Fitting a minibinder to TsaE

A phenylalanine sits in a loop of TsaE, a tRNA threonylcarbamoyladenosine biosynthesis protein from Alphaproteobacteria, at a site that also takes in a partly hydrophobic strand and an acidic patch. Every structure and outcome here comes from computation, with nothing measured at the bench.

The target sequence: MSKTVTVSDQTGTEALAARLAAIAKPGDVILMHGTLGMGKSAFCRAFIRAVADNPHEEVPSPTFTLVQIYELDRLPVWHFDLYRLSDPEEIHELDIEDAFADAVSLIEWPDRLEYLTPENRLDIHIEPGSTPDGRVFILEPSGDDWVTRIDQLAGEGV

The starting binder, 84 residues long: MSERERIIEERAEEFFEFVRELLEKGRITEEQVEELSQMELDGSVRAMIELFKFVYKRLFPDLTSSERNRLRILLARLLNEEFF

Modelled complex:
Amino acid sequence: MSKTVTVSDQTGTEALAARLAAIAKPGDVILMHGTLGMGKSAFCRAFIRAVADNPHEEVPSPTFTLVQIYELDRLPVWHFDLYRLSDPEEIHELDIEDAFADAVSLIEWPDRLEYLTPENRLDIHIEPGSTPDGRVFILEPSGDDWVTRIDQLAGEGV
Amino acid sequence: MSERERIIEERAEEFFEFVRELLEKGRITEEQVEELSQMELDGSVRAMIELFKFVYKRLFPDLTSSERNRLRILLARLLNEEFF
Repeated sequence: MSKTVTVSDQTGTEALAARLAAIAKPGDVILMHGTLGMGKSAFCRAFIRAVADNPHEEVPSPTFTLVQIYELDRLPVWHFDLYRLSDPEEIHELDIEDAFADAVSLIEWPDRLEYLTPENRLDIHIEPGSTPDGRVFILEPSGDDWVTRIDQLAGEGV
Repeated sequence: MSERERIIEERAEEFFEFVRELLEKGRITEEQVEELSQMELDGSVRAMIELFKFVYKRLFPDLTSSERNRLRILLARLLNEEFF
């Protein structure tokens, strides 16, 4: 069941990202949906910084490099931006199956995945909120484990 | 020369200086440095896929985690400045 989290500013976005990072496990796939400028990259940066336990972790955009791999002590994170890719075969060449097996995959522009989309995943949809920096995050779990984790998350701070 | 072009040159110098440090430490080979220097980095998707495969498959296995992280950051800074 989808859960909605509304935040009023960037601090709220960072707090949500940190809460999701705290429950993340190897093999998790998180798909980031939203138009340009909606905060997908800001969420991913905050997530990675939370896993790294370092608010100054440098998180360059993967738009041109296509993927950035973070070998963090607690949890490896692969950050993909698939915007420029048009063919799932190109995505295979980025070793996405290794990420799915052993790391957390944060994937921007996930519609490009097509048939590669895992059944067990979290879809996050970002929409504008009521303030300029406010956002609405719609958390759509797929698979029993994600459903349980998102239900627990919503009970703690929805 | 524009300010952007100067920054790109600086980023390139930082990146290749680090690549030379890795060579001096014996982390990578002269052949790998030459292969990297010959790559066509025109910003295309194909070029970036080939760069990823080279860095991840050929360079990373012999690097420490700290060296992998620094190489990733320096390369991303250079490419983002060049093409963004």

Changes are always in the binder, and each mutant is compared with the parent sequence, the best design so far.

Binder Arg68 pairs with target Glu71, Asn80 hydrogen-bonds to the target's Ser61 backbone, and Phe84 rests against that loop phenylalanine, Phe64. Is R68D/N80S/F84L harmful or helpful? Harmful, the prediction says. Asp68 and Leu84 find no steady partner, and Ser80 only grazes target Phe64. These losses probably explain the drop, though their shares cannot be separated.

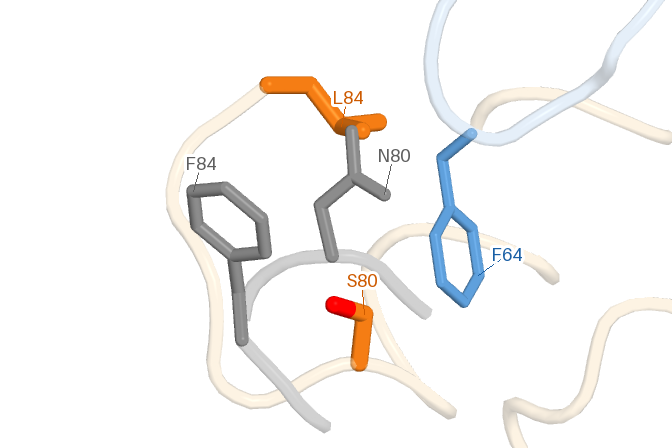
N80S/F84L near target Phe64, with the old binder laid onto the new pose, old side chains gray, new ones orange and target residues blue. Throughout, dashed lines are the polar contacts of just the one model drawn; some don't hold up in repeat predictions, and the text doesn't count them.

Ser44, in a binder loop, just brushes target Arg84. Briefly, S44E and binding? The change is predicted to impair it. Glutamate forms no salt bridge with that arginine, and contacts fade elsewhere, including the bridge from binder Arg77 to target Glu58. The local contacts do not explain why.

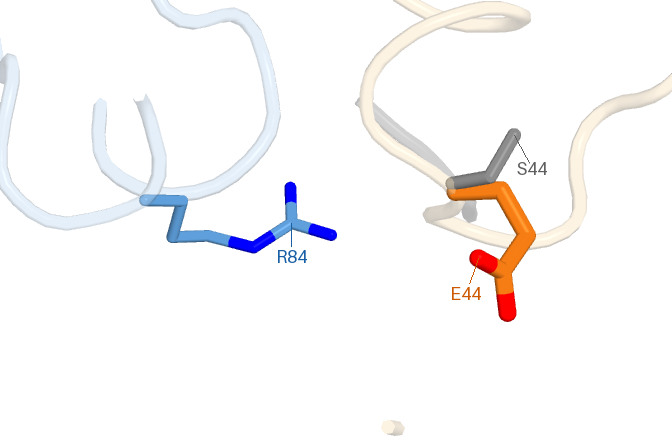
S44E beside target Arg84.

Tyr56, in the binder's third helix, lies against target Ile69, Trp78 and Asp95. Is binding gained or reduced with Y56K? Gained, in the model, and Y56K joins the parent sequence. Lysine still touches Ile69 and Trp78 and forms salt bridges with target Asp95 and Asp98, while binder Lys57 releases Asp95. Its carbon chain probably suits the hydrophobic residues as its charged tip reaches the acids.

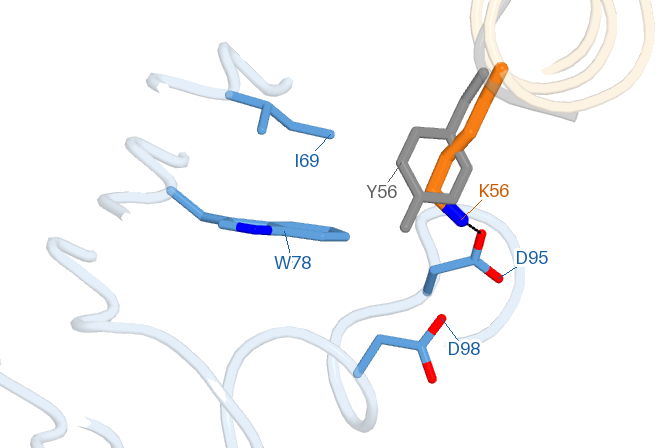
Y56K among target Ile69, Trp78, Asp95 and Asp98.

Binder Met48 nestles against target Phe64 and Leu66. What does M48D do to binding? It weakens predicted binding. Aspartate keeps Leu66 and pairs with target Arg84, but leaves Phe64. In this setting, the new charge pair seems not to repay the lost hydrophobic contact.

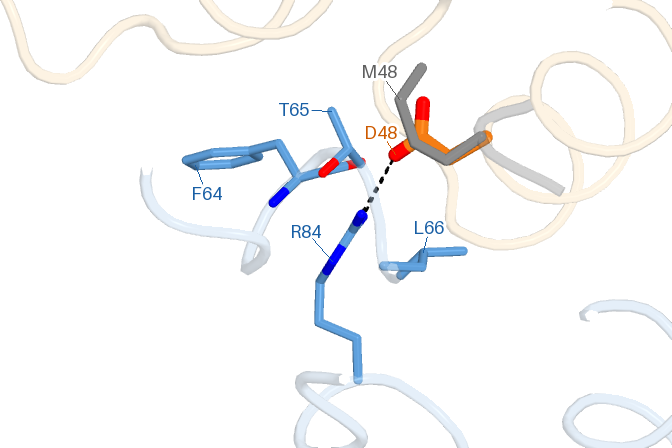
M48D with target Phe64, Thr65, Leu66 and Arg84.

Binder Phe52 covers target Val67, Ile69, Leu94 and Asp95, while binder Arg72 meets Ile69 and Phe84 meets Phe64. Can the F52K/R72N/F84L mutant out-bind the parent sequence? No, the prediction is a tie. Lys52 keeps Val67 and Leu94 and hydrogen-bonds to target Gln68 and the Val67 backbone, perhaps offsetting the contact that dwindles at binder positions 72 and 84. Ties are not carried forward.

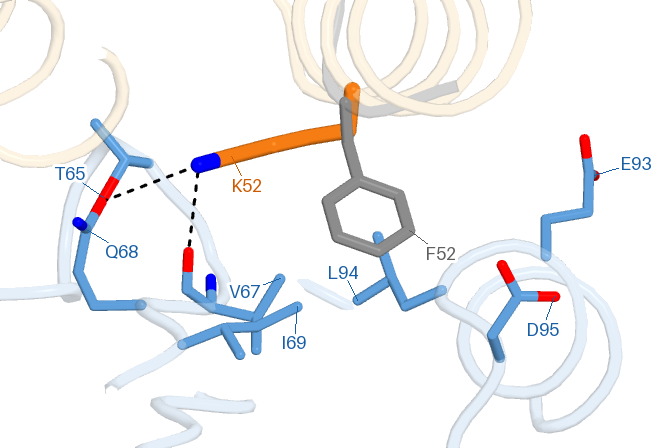
F52K with target Thr65, Val67, Gln68 and Leu94.

Binder Ala76 sits against target Pro60, while Phe52 and Arg72 share target Ile69. Is F52R/R72E/A76S harmful or helpful? Very harmful, as computed. Arg52 bonds to the target's Val67 backbone and Ser76 to its Gln68, but binder positions 52, 56 and 72 all loosen or lose their hold on Ile69. The previous mutant loosens it too and ties, so that loss is an incomplete explanation.

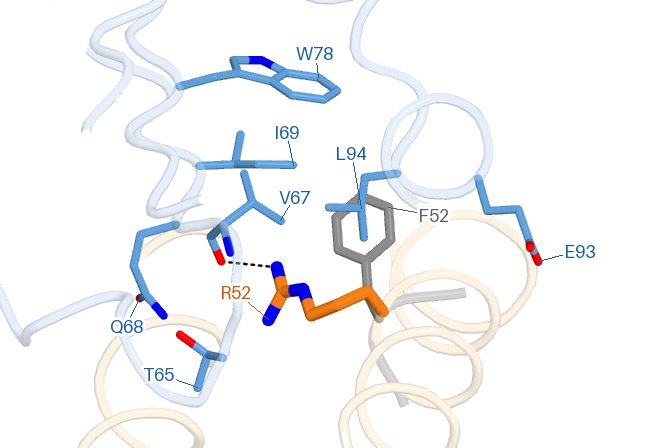
F52R with target Val67, Ile69 and Leu94.

Arg77, in the binder's fourth helix, pairs with target Glu58 and touches Pro60. Briefly, R77K and binding? No predicted effect. Lysine keeps both partners, suggesting that either positive side chain serves.

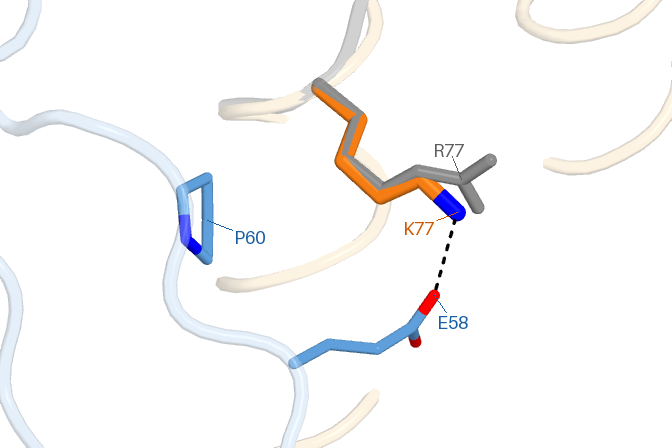
R77K beside target Glu58 and Pro60.

In the binder, Phe52 spans the target's strand and Leu94, Leu63 has no steady partner, and Asn80 holds the target's Ser61 backbone. Is binding gained or reduced with F52H/L63F/N80D? Greatly reduced, by prediction. His52 hydrogen-bonds to target Asp95 and the Leu94 backbone, Phe63 stays unengaged, and Asp80 loses the Ser61 bond. Binder Lys56 also loses its bridge to Asp95, so the new bonds may displace better ones.

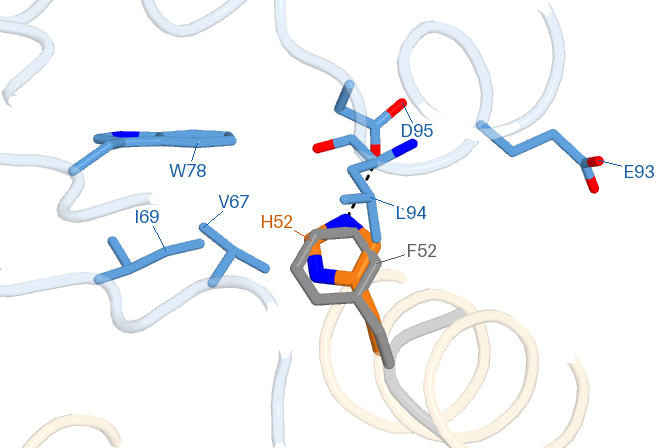
F52H with target Val67, Ile69, Leu94 and Asp95.

Binder Ile73 touches target Glu58, Pro60 and Tyr70. What does I73P do to binding? It weakens binding in the model. Of those partners only Pro60 remains, and proline, lacking a backbone amide hydrogen, may also strain the fourth helix.

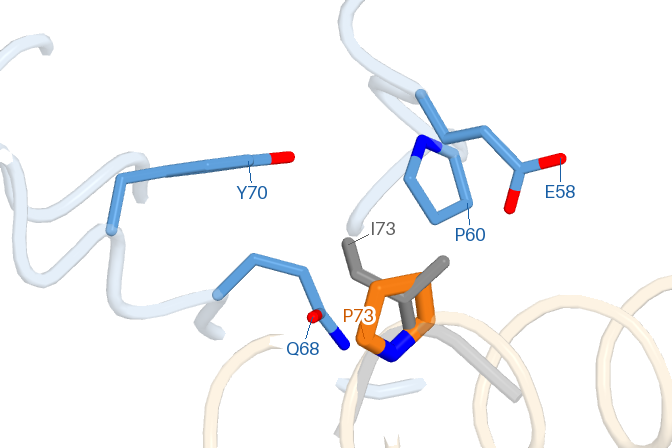
I73P with target Glu58, Pro60, Gln68 and Tyr70.

Binder Met48 and Phe84 both contact target Phe64, and Arg72 leans on target Ile69. Can the M48D/R72Q/F84G mutant out-bind the parent sequence? Yes, it is predicted to, and all three changes are carried forward. Asp48 bridges to target Arg84 while keeping both Phe64 and Leu66. Gln72 touches target Gln68 and bonds to the Ile69 backbone. Gly84 scarcely reaches Phe64, which binder Leu79 now meets. Since M48D alone does worse, its value seems to depend on its company, and no single change can take the credit.

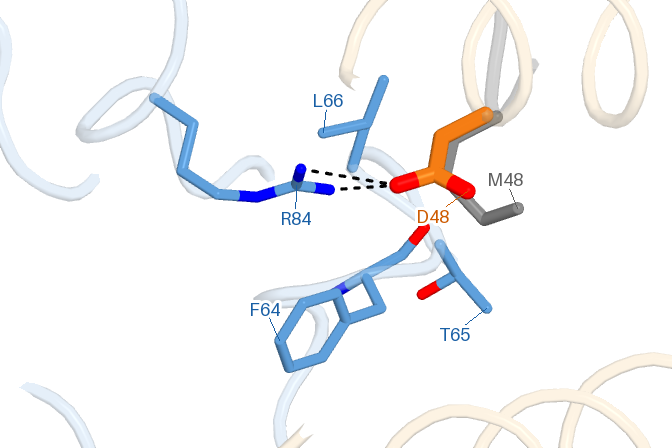
M48D with target Phe64, Thr65, Leu66 and Arg84.

Binder Arg46 and Lys53 both pair with target Glu93, while binder Glu82 has no steady contact. Is R46E/K53R/E82A harmful or helpful? Neither, according to the prediction. Glu46 gives up its bridge and sits near the like charge of target Glu90. Arg53 may compensate by bonding to the Glu93 backbone and pairing with target Asp95.

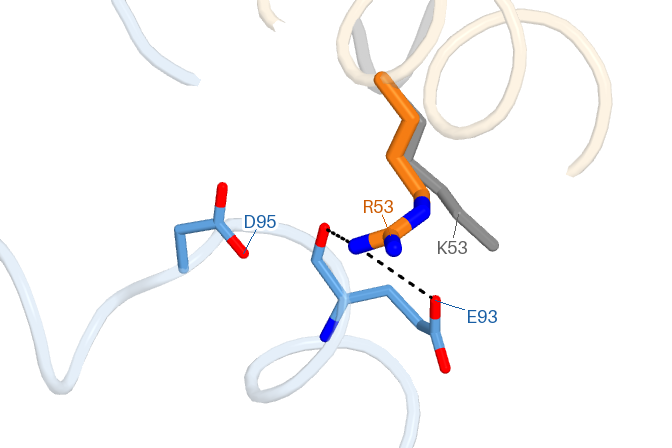
K53R beside target Glu93 and Asp95.

Binder Phe52 now covers target Val67, Ile69 and Leu94, Leu75 grazes target Thr65, and Phe83 meets target Phe64. Briefly, F52N/L75I/F83I and binding? The changes sharply impair modelled binding. Asn52 bonds to the Thr65 backbone but leaves Val67 and Ile69, Ile75 remains marginal, and Ile83 loses Phe64. Lost hydrophobic coverage is a likely cause.

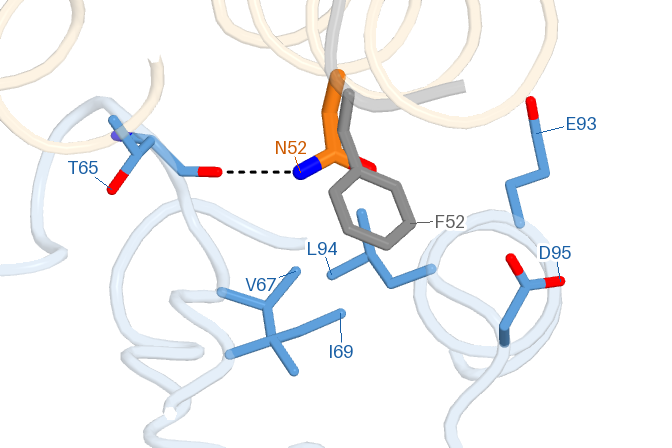
F52N with target Thr65, Val67, Ile69 and Leu94.

Binder Gln38 has no steady partner, and binder Glu50 lies near the like charge of target Glu93, with which Lys53 pairs. Is binding gained or reduced with Q38G/E50A/K53R? Neither; predicted binding is about unchanged. Ala50 removes the like-charge pairing, and Arg53 again reaches target Asp95 and the Glu93 backbone. That repulsion may cost little, or the other changes may mask its relief.

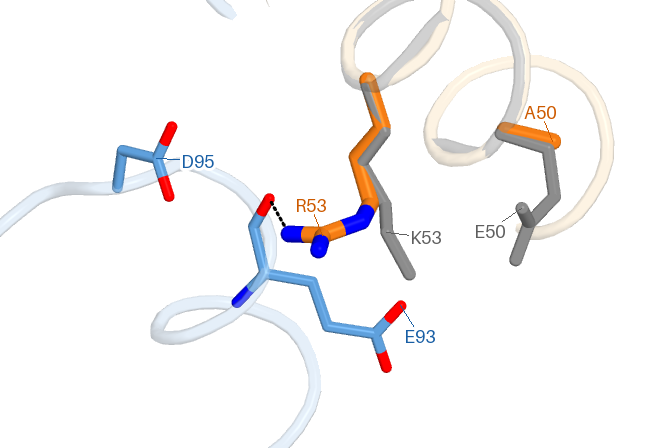
E50A/K53R beside target Glu93 and Asp95.

Binder Lys56 bridges target Asp95 and Asp98, Ala76 touches target Pro60, and Phe83 touches target Phe64. What does K56E/A76V/F83I do to binding? It weakens computed binding greatly. Glu56 sets a negative charge beside both aspartates and leaves target Ile69 and Trp78. Val76 and Ile83 keep their partners, making the charge reversal the likeliest culprit, though it is not tested alone.

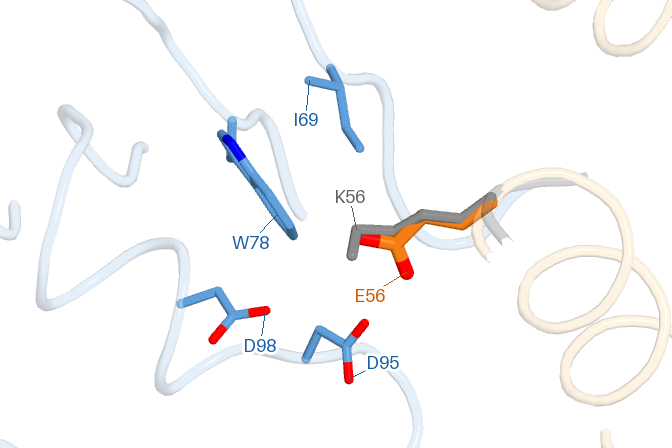
K56E among target Ile69, Trp78, Asp95 and Asp98.

Binder Ile49 fits among target Leu66, Leu85, Glu90 and Glu93. Can the I49Q mutant out-bind the parent sequence? No, it is predicted to fall far short. The model cannot place this mutant reliably, so its contacts are unknown. A polar amide plausibly suits the space beside those leucines poorly.

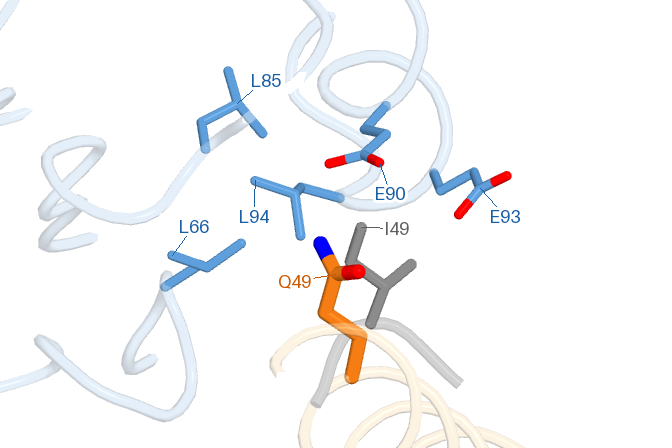
I49Q with target Leu66, Leu85, Glu90, Glu93 and Leu94.

Binder Lys56, Ala76 and Phe83 still meet the target's aspartates, Pro60 and Phe64, respectively. Is K56N/A76L/F83H harmful or helpful? Severely harmful, in the model. Asn56 loses the salt bridges and only skims target Ile69, Leu76 moves to target Phe64 and Thr65, and His83 has no lasting contact. The loss of reach and charge at position 56 probably contributes.

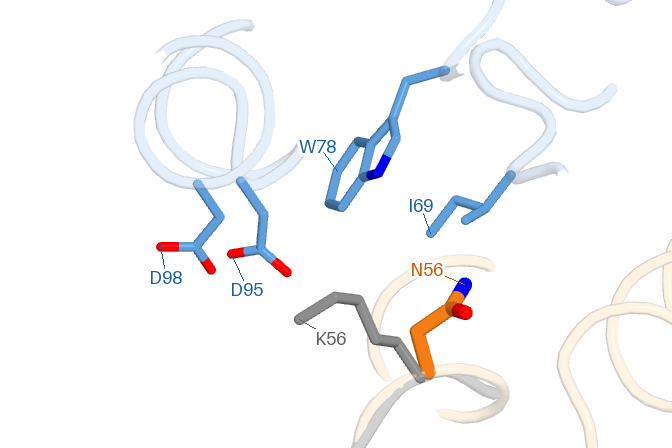
K56N among target Ile69, Trp78, Asp95 and Asp98.

Binder Arg77 still pairs with target Glu58. Briefly, R77K and binding in this parent sequence? Again no notable effect is predicted. Lysine preserves the bridge and touches target Pro60, so the shared charge seems sufficient.

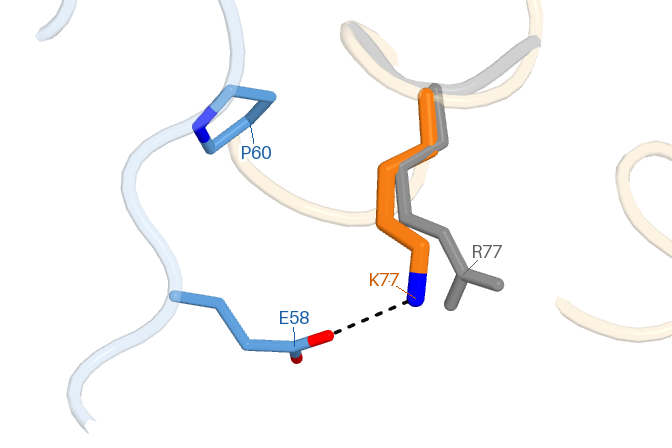
R77K beside target Glu58 and Pro60.

The best design overall carries M48D/Y56K/R72Q/F84G. Its interface is modelled with confidence, and it is predicted to bind far better than the starting binder.

Its sequence: MSERERIIEERAEEFFEFVRELLEKGRITEEQVEELSQMELDGSVRADIELFKFVKKRLFPDLTSSERNRLQILLARLLNEEFG

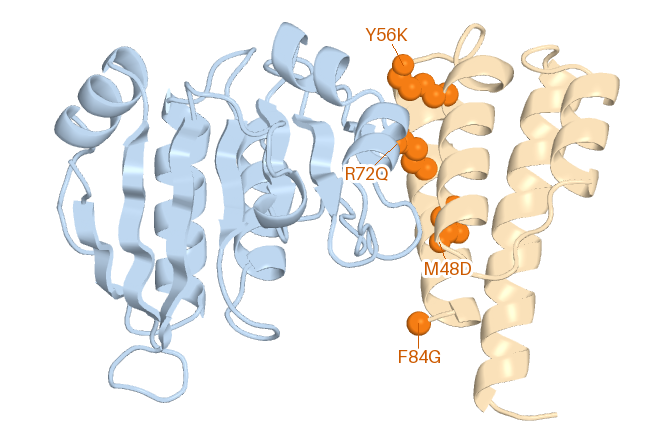
The final complex, with the target pale blue, the binder pale orange and the side chains that differ from the start as orange spheres.

What does this target want from a binder? Along the binder's third helix, the predictions favor hydrophobic side chains edged with positive charge: isoleucine at 49 against target Leu66 and Leu85, phenylalanine at 52 over target Val67, Ile69 and Leu94, and lysine at 56 reaching past target Trp78 to Asp95 and Asp98. They favor aspartate at 48, facing target Arg84, when Gln72 and Gly84 accompany it. Along the fourth helix, the favored design keeps Ile73 and Ala76 at target Pro60, Leu79 and Phe83 at target Phe64, amides at 72 and 80 bonded to the target's backbone, and positive charges at 68 and 77 for target Glu71 and Glu58.

The predictions disfavor glutamate at binder position 44, glutamine at 49, proline at 73 and M48D alone. Mutants with several changes also warn, less directly, against glutamate or asparagine at 56 and against arginine, histidine or asparagine at 52, where lysine is the only replacement tried that appears in a mutant matching its parent sequence.